A cysteine flanked by leucines on a helix marked the binding site on the target, PTS sugar transporter subunit IIA from an Aerophobetes bacterium. The binder was a 119-residue nanobody, numbered here sequentially along its chain. All structures and binding outcomes were computed, and none came from an experiment.

Target sequence: MVRFSEILGKDCINLNLKSKKKKDTIRELVDLIYKAGKIKDPQKVEKELIEREKIGTTGIGGGIAVPHIMTKEISGTVMAFGRKKEGLDFDAIDGEPVKLIFLLIGPKGEEATHLRLLCRLSRFLHDTQFKKALTEAKREEDVIEAFKKKEEEEG

Starting nanobody: QVKLQESGGGLVQPGGSLRLSCASSVPLDDLVKMGWYRQAPGKQRELVAGILTEVMIEYADSVKGRFTISRDDAKNTVFLQMNSLTTEDTAVYYCNAERLRGDTVEEYWGQGTQVTVSS

Computed backbone of the complex, before any changes:
């Protein structure tokens, strides 16, 4: 079973996003995973993510967005986490600013794994203590530990 | 096997409303994703609205703000409320569901229900 704490590295966590709007935020997170060596073609990945957002916003309400795609550009699941405490405009379905952004990229051909991870993340996001831990994290390690703790509680 | 049964289609004037229903033969908690697709004559089938669990909802840009997807777990039913309809919304609307079985995503479709928007 793929665990978030095993795929999310410190180099893919940005606790102080600079961007104010959806497209710039996606670019900022794609640049982060590019600099971490997780992808080779950041422009193509960014374009695919923006095209996916046109199908429907992944700003799911409650201050959360989950931009996600499946692509040929990777061979294993890639994850990033970004935070902006002030909030940013991600066109969320409830019309509210987004503060916590989870980027999830899966390799083509592993659709069941990708879908399972999205469902699991969705369940974690119902937990107010988990969200509070991410909101209050001071270091990237705190984010990884919050995922690890939640994963251990679910088994 | 999962069976999906659509209802609620029909003929409506521009500006009107319809509510589509999709009854599932299994509890909705057994399904990971449900949604509505549509196919207009001569066009490819396209996503209209999808719901992944209760928190991840998506809409096609062309229906955002006019259509609402929802679910009623007690009735094993997913709904599509369609408001401010235009002739561009004329299509057969299909209910779709996905179930996880190991490493496989199983996909199920209803027979479709016709929506016609015409003056």
């Amino acid at each position: 079973m793929v665990r978030f704490s095993e795929i999310l590295g410190k180099d893919c966590i940005n606790l102080n996003l600079k961007s104010k709007k959806k497209k710039d935020t996606i670019r900022e997170l794609v640049d982060l995973i590019y600099k971490a060596g997780k992808i080779k073609d950041p422009q193509k990945v960014e374009k695919e993510l923006i095209e996916r957002e046109k199908i429907g916003t992944t700003g799911i309400g409650g201050g959360i967005a989950v931009p996600h795609i499946m692509t040929k550009e990777i061979s294993g699941t890639v994850m990033a986490f970004g935070r902006k405490k002030e909030g940013l405009d991600f066109d969320a379905i409830d019309g509210e600013p987004v503060k916590l952004i989870f980027l999830l990229i899966g390799p083509k051909g592993e659709e069941a794994t990708h879908l399972r991870l999205l469902c699991r993340l969705s369940r974690f996001l119902h937990d107010t203590q988990f969200k509070k831990a991410l909101t209050e994290a001071k270091r990237e390690e705190d984010v990884i530990e919050a995922f690890k703790k939640k994963e251990e509680e679910e088994g | 096997q999962v069976k999906l049964q659509e209802s609620g289609g029909g003929l409506v004037q521009p500006g009107g409303s319809l509510r589509l229903s999709c009854a599932s033969s299994v509890p909705l908690d057994d399904l990971v994703k449900m949604g509505w697709y549509r196919q207009a004559p001569g066009k490819q089938r396209e996503l209209v609205a999808g719901i992944l669990t209760e928190v991840m909802i998506e809409y096609a840009d062309s229906v955002k703000g006019r259509f609402t997807i929802s679910r009623d777990d007690a009735k094993n039913t997913v709904f599509l409320q369609m408001n401010s309809l235009t002739t561009e919304d004329t299509a057969v609307y299909y209910c779709n569901a996905e179930r996880l079985r190991g490493d496989t995503v199983e996909e199920y479709w209803g027979q479709g229900t016709q929506v016609t928007v015409s003056s």

The nanobody's CDR loops lay along the helical stretch containing the target's Leu115, Leu118 and Cys119, with CDR2 also reaching the target's Ile60 and Val66. Each mutant was made from, and compared with, the best design so far, called the baseline.

## Met56→Phe

Met56 in the binder's CDR2 rested against the target's Ile60, Val66 and Leu118. The calculation favored phenylalanine, which became part of the baseline. The ring kept those partners and added the target's Thr58 and His68, probably filling this largely nonpolar patch more fully. Neighboring contacts shifted too: the binder's Thr53 gained the target's Leu118 but lost a hydrogen bond to its Ser122.

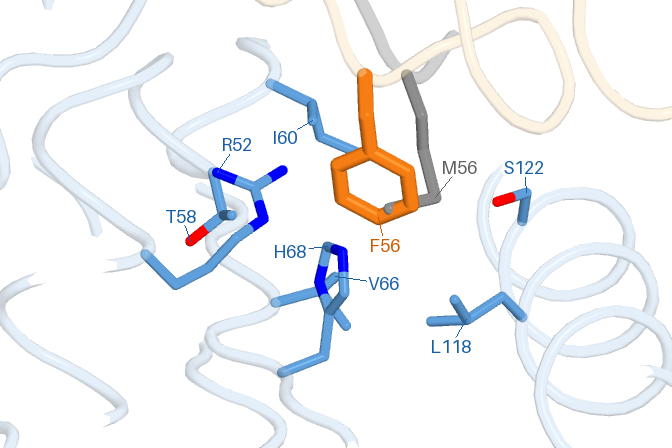
Met56→Phe near the target's Thr58, Ile60, Val66, His68 and Leu118, with the old side chain gray, the new one orange and target residues blue. Dashes in these pictures mark polar contacts in a single prediction; a bond that most other predictions lack is treated as absent in the text.

## Val105→Leu

Val105 in CDR3 touched the target's Glu111 and Ala112. Leucine was predicted to be very harmful and was discarded. The mutant could not be placed reliably on the target, so its contacts were unknown. A longer side chain may not have fitted against the helix.

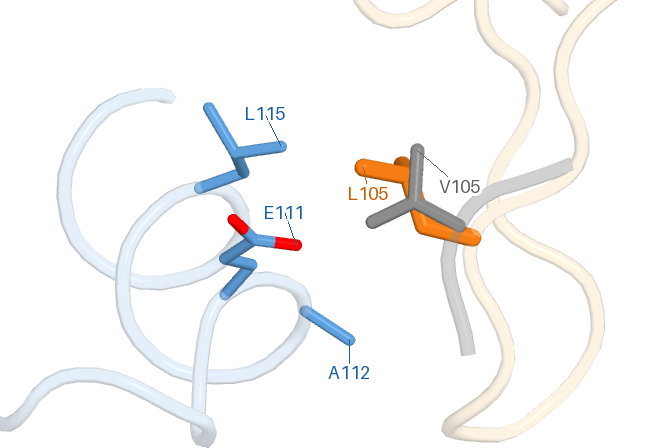
Val105→Leu, overlaid on the baseline's pose, beside the target's Glu111, Ala112 and Leu115.

## Phe56→Leu

The binder's Phe56 spanned the target's Thr58, Ile60, Val66, His68 and Leu118. Leucine was disfavored by the calculation, and phenylalanine stayed. The smaller side chain lost Val66 and Leu118, suggesting that hydrophobicity was insufficient without the ring's reach.

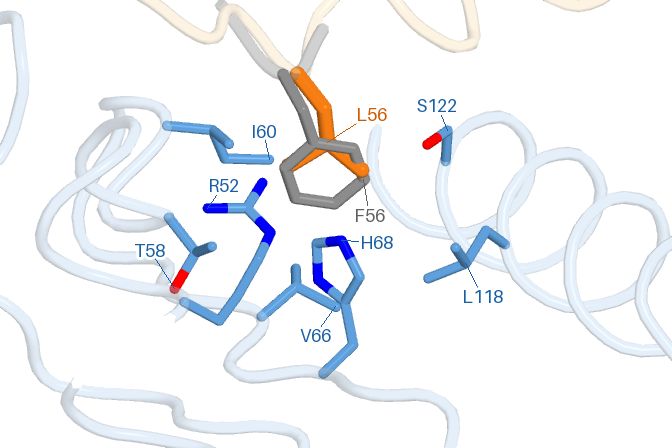
Phe56→Leu among the target's Thr58, Ile60, Val66, His68 and Leu118.

## Thr53→Val

Thr53 in CDR2 lay against the target's Leu118 and Cys119. Valine was predicted to be helpful and entered the baseline. It touched the same two residues. Because the threonine no longer hydrogen-bonded to the target's Ser122, exchanging its hydroxyl for a methyl probably suited the nonpolar surface at little cost.

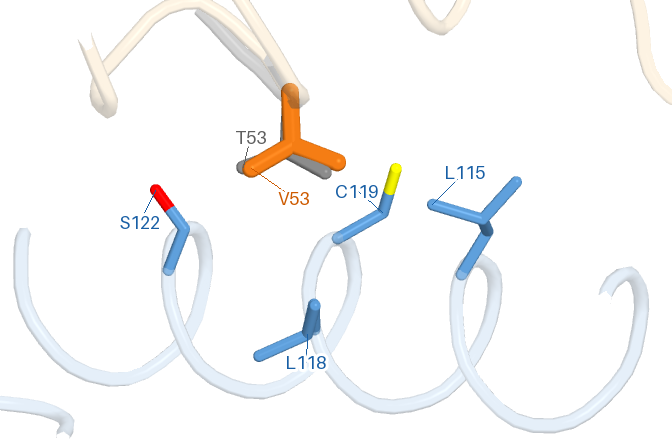
Thr53→Val beside the target's Leu118, Cys119 and Ser122.

## Glu58→Leu

Glu58 in CDR2 formed a salt bridge with the target's Arg52 and leaned on its Ile55. Leucine was predicted to be harmless but brought no gain, so glutamate remained. The salt bridge disappeared, the Ile55 contact persisted, and the binder's Val55 reached the target's Ser122. Either the charge pair contributed little or packing made up for its loss.

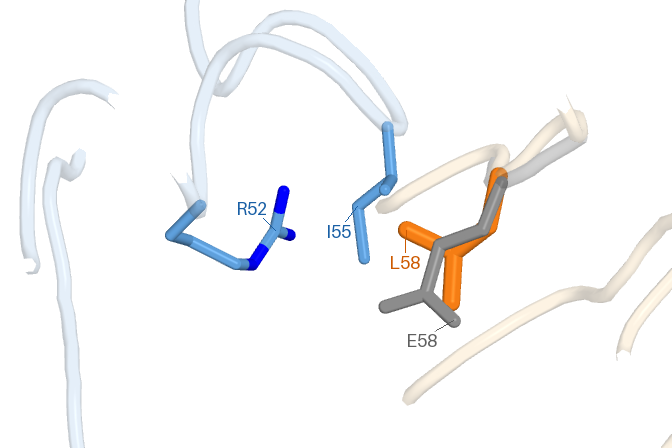
Glu58→Leu with the target's Arg52 and Ile55.

## Val105→Glu

The binder's Val105, next to the target's Glu111 and Ala112, was given a negative charge. The calculation strongly disfavored this mutant, and valine was kept. The new glutamate sat close to Glu111 and no longer touched Ala112. Repulsion was a likely cause, although the result with uncharged leucine suggested that length also mattered.

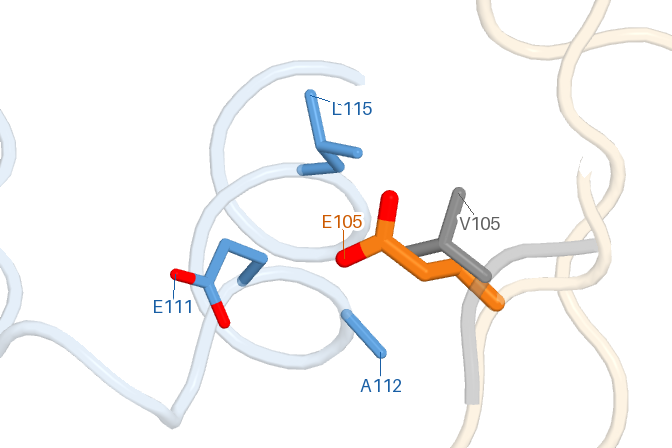
Val105→Glu beside the target's Glu111, Ala112 and Leu115.

## Val32→Thr

Val32 in CDR1 contacted the target's Leu115. Threonine was predicted to be harmful and was not adopted. It only grazed the target's Leu115 and Cys119. Since the two side chains are similar in shape, the likely drawback was a hydroxyl facing a nonpolar surface.

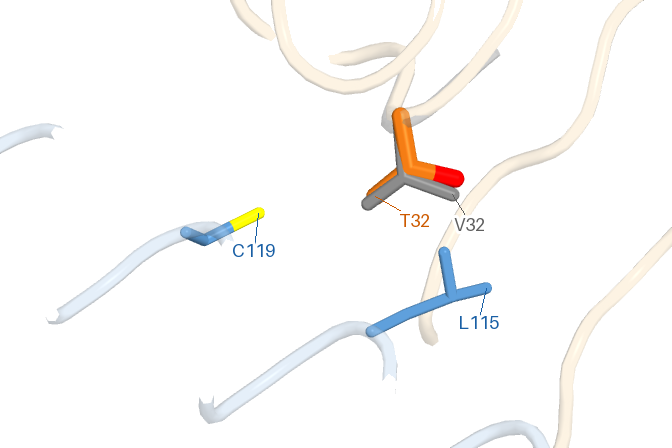
Val32→Thr near the target's Leu115 and Cys119.

## Leu100→Ile

Leu100 in CDR3 covered the target's Ala112, Leu115 and Arg116. The calculation was indifferent to isoleucine, and the baseline stood. The isomer lost Ala112 but held the other two, so the exact branching of an aliphatic side chain seemed unimportant here.

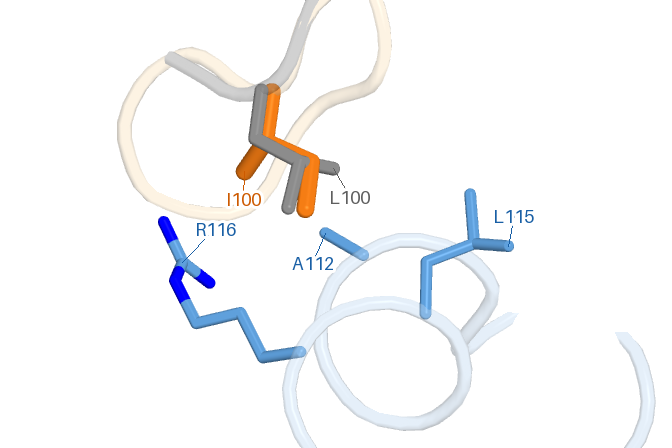
Leu100→Ile against the target's Ala112, Leu115 and Arg116.

## Leu52→Gly

Leu52 in the binder's CDR2 sat against the target's Leu115. Removing its side chain was predicted to be severely harmful, so leucine stayed. No dependable model of the complex emerged. Glycine may have left a cavity or loosened the loop carrying the binder's Val53 and Phe56.

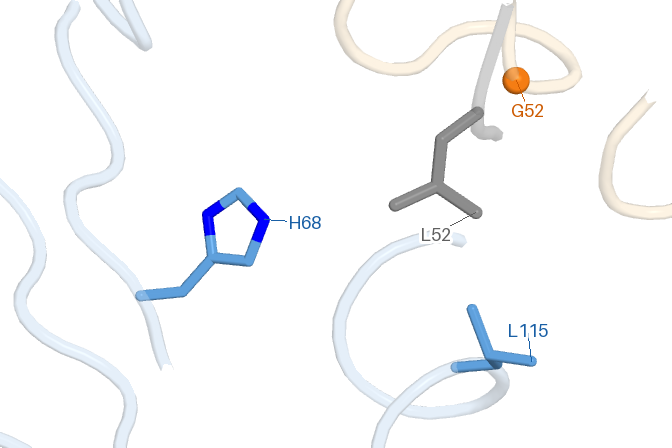
Leu52→Gly near the target's His68 and Leu115.

## Arg101→Asn

Arg101 in CDR3 only brushed the target's Arg116. Asparagine was predicted to be harmless, though no improvement, and was not carried forward. It made no persistent contact with the target, consistent with a position peripheral to the interface.

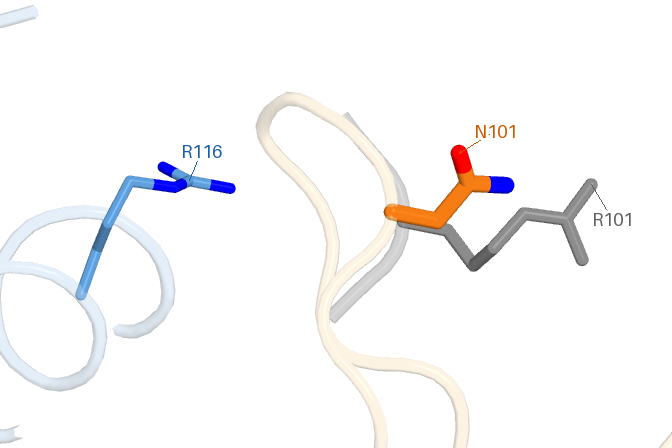
Arg101→Asn with the target's Arg116.

## Leu100→Phe

An aromatic ring replaced the binder's Leu100, which lay on the target's Ala112, Leu115 and Arg116. This mutant was disfavored by the calculation and set aside. Phenylalanine kept all three contacts and added the target's Cys119, but the binder's Glu98 now lay near the like-charged Glu111 of the target. The bulkier ring may have shifted CDR3 unfavorably.

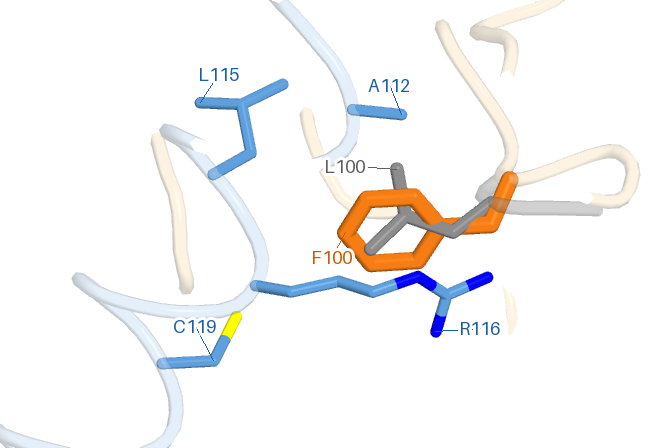
Leu100→Phe with the target's Ala112, Leu115, Arg116 and Cys119.

## Tyr59→Phe, Leu100→Val and Thr104→Ser

Tyr59 in CDR2 shared a backbone-to-backbone hydrogen bond with the target's Ile55. In CDR3, Leu100 touched the target's Ala112, Leu115 and Arg116, and Thr104 skimmed its Ala112. Together the mutations were predicted to be neutral, and none was retained. All three positions kept their contacts, suggesting that the trimmed atoms mattered little, although opposing effects could have canceled.

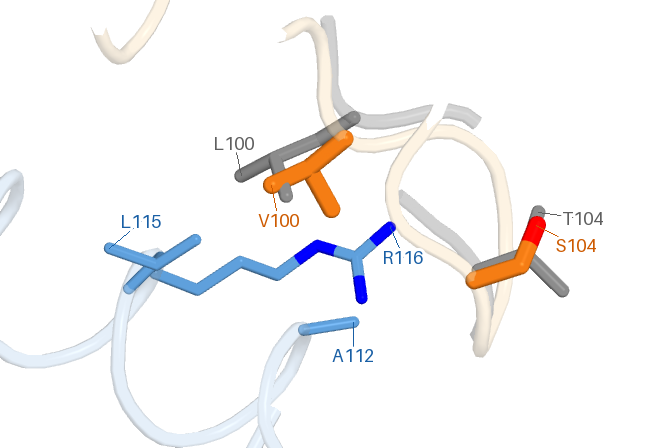
Leu100→Val and Thr104→Ser beside the target's Ala112, Leu115 and Arg116.

## Glu58→Asp, Glu98→Lys and Gly102→Ile

The binder's Glu58 engaged the target's Arg52 and Ile55. In CDR3, Glu98 grazed the target's Leu115, and the backbone of Gly102 hydrogen-bonded to its Arg116. The calculation disfavored the combination, leaving the baseline unchanged. Asp58 and Ile102 preserved the old interactions, and Lys98 formed a salt bridge with the target's Glu111. The contacts did not explain the decline, and no single mutation could be blamed.

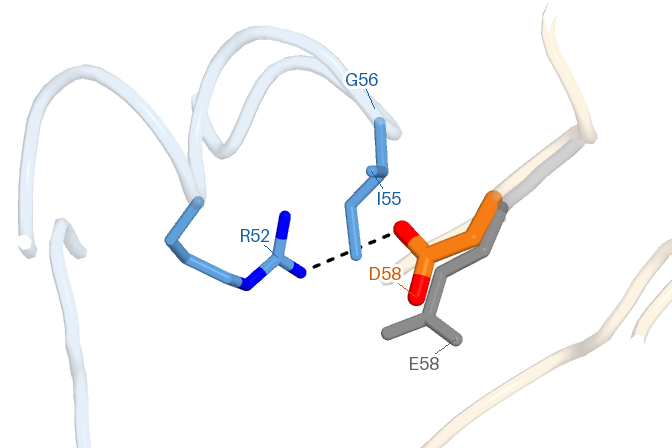
Glu58→Asp with the target's Arg52, Ile55 and Gly56.

## Glu54→Lys, Tyr59→Ala and Glu98→Lys

Glu54 in CDR2 had no lasting target contact, the binder's Tyr59 bonded through its backbone to the target's Ile55, and its Glu98 lightly touched the target's Leu115. This set was predicted to be helpful, and all three mutations joined the baseline. The binder's Lys54 remained free and Ala59 kept the backbone bond, while its Leu52 lost contact with the target's Leu115. Lys98 paired with the target's Glu111, a plausible benefit. That bridge had also formed in the preceding, disfavored mutant, however, so the gain could be credited only to the set.

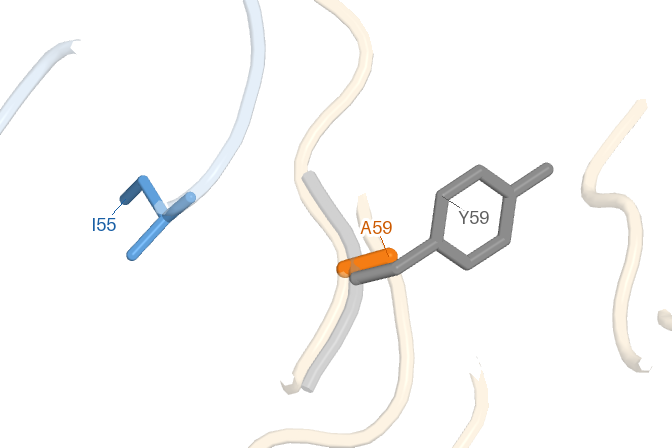
Tyr59→Ala beside the target's Ile55.

## Leu100→Tyr

The binder's Leu100 still contacted the target's Ala112, Leu115 and Arg116. Tyrosine was predicted to be harmful and was dropped. It kept these contacts and added hydrogen bonds to the backbone of Leu115 and Arg116, while the binder's Val55 moved from the target's Ile60 to its Ser122. As with phenylalanine, accommodating a ring apparently cost more than the new interactions returned.

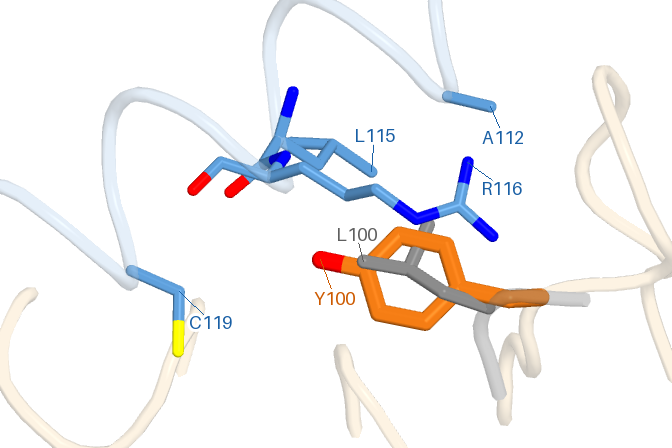
Leu100→Tyr with the target's Ala112, Leu115, Arg116 and Cys119.

## Phe56→Tyr

A hydroxyl was added to the binder's Phe56, nestled among the target's Thr58, Ile60, Val66, His68 and Leu118. The mutant was heavily disfavored by the calculation, so phenylalanine remained. Tyrosine lost Leu118 and gained no hydrogen bond. Its hydroxyl was probably crowded or buried without a partner.

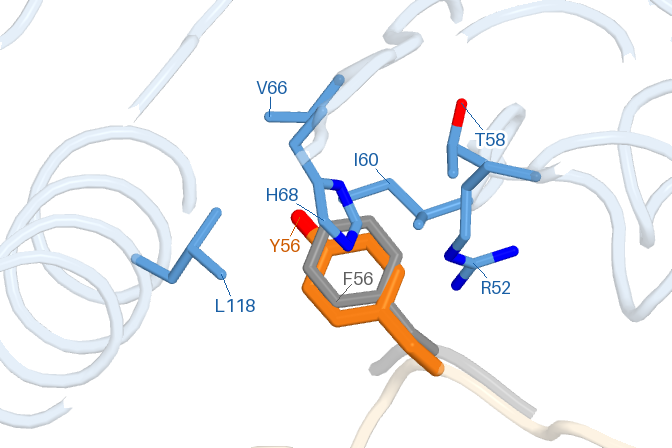
Phe56→Tyr among the target's Thr58, Ile60, Val66, His68 and Leu118.

## Val53→Ile

The binder's Val53 touched the target's Leu118 and Cys119. Isoleucine was predicted to be harmless but no better, and valine was kept. Both contacts survived, although the binder's Phe56 lost Leu118. The site appeared to accept an extra carbon without rewarding it.

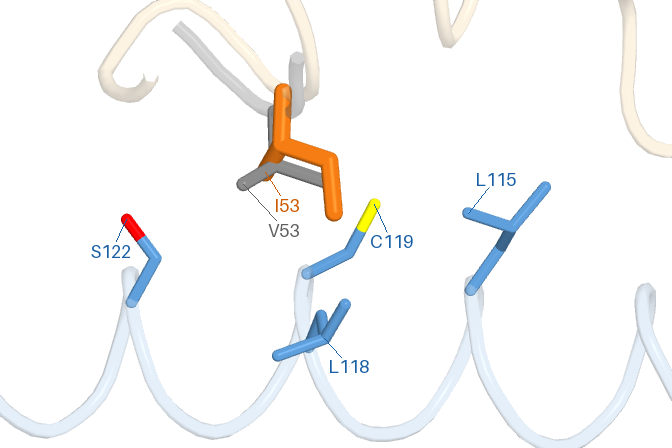
Val53→Ile near the target's Leu115, Leu118 and Cys119.

## The resulting design and the target's preferences

The best design carried Thr53→Val, Glu54→Lys, Met56→Phe, Tyr59→Ala and Glu98→Lys. The calculation strongly favored it over the starting nanobody and modeled its interface with confidence.

Final nanobody: QVKLQESGGGLVQPGGSLRLSCASSVPLDDLVKMGWYRQAPGKQRELVAGILVKVFIEAADSVKGRFTISRDDAKNTVFLQMNSLTTEDTAVYYCNAKRLRGDTVEEYWGQGTQVTVSS

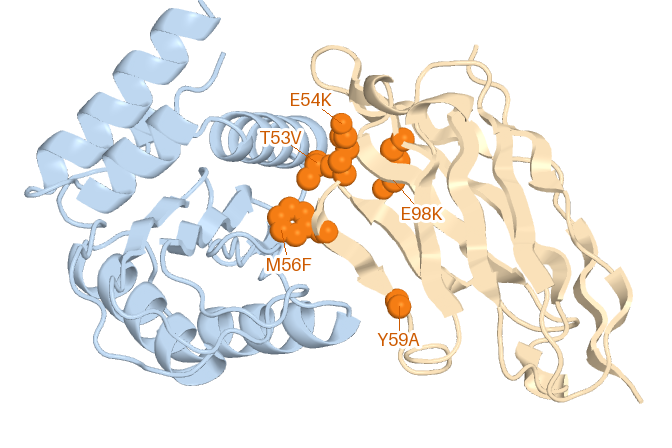
The final complex, with the target pale blue, the binder pale orange and side chains differing from the start shown as orange spheres.

The predictions favored closely fitted nonpolar side chains. Binder position 56 did best with phenylalanine, bridging the target's Ile60, Val66, His68 and Leu118. Along the target's Ala112 to Cys119, the preferred binder residues were valine at 32 and 105, valine or isoleucine at 53, and an aliphatic residue at 100. Leucine at 52 was much preferred to glycine, perhaps as support for CDR2.

Polar contacts completed the modeled interface. The backbones of binder residues 59 and 102 bonded to the target's Ile55 and Arg116. The binder's Lys98 complemented the target's Glu111, though its separate value was untested, whereas the salt bridge from binder position 58 appeared replaceable.

The predictions argued against hydroxyls at binder positions 32, 53 and 56, a smaller side chain at 56, aromatic rings at 100, and longer or acidic side chains at 105 beside the target's Glu111.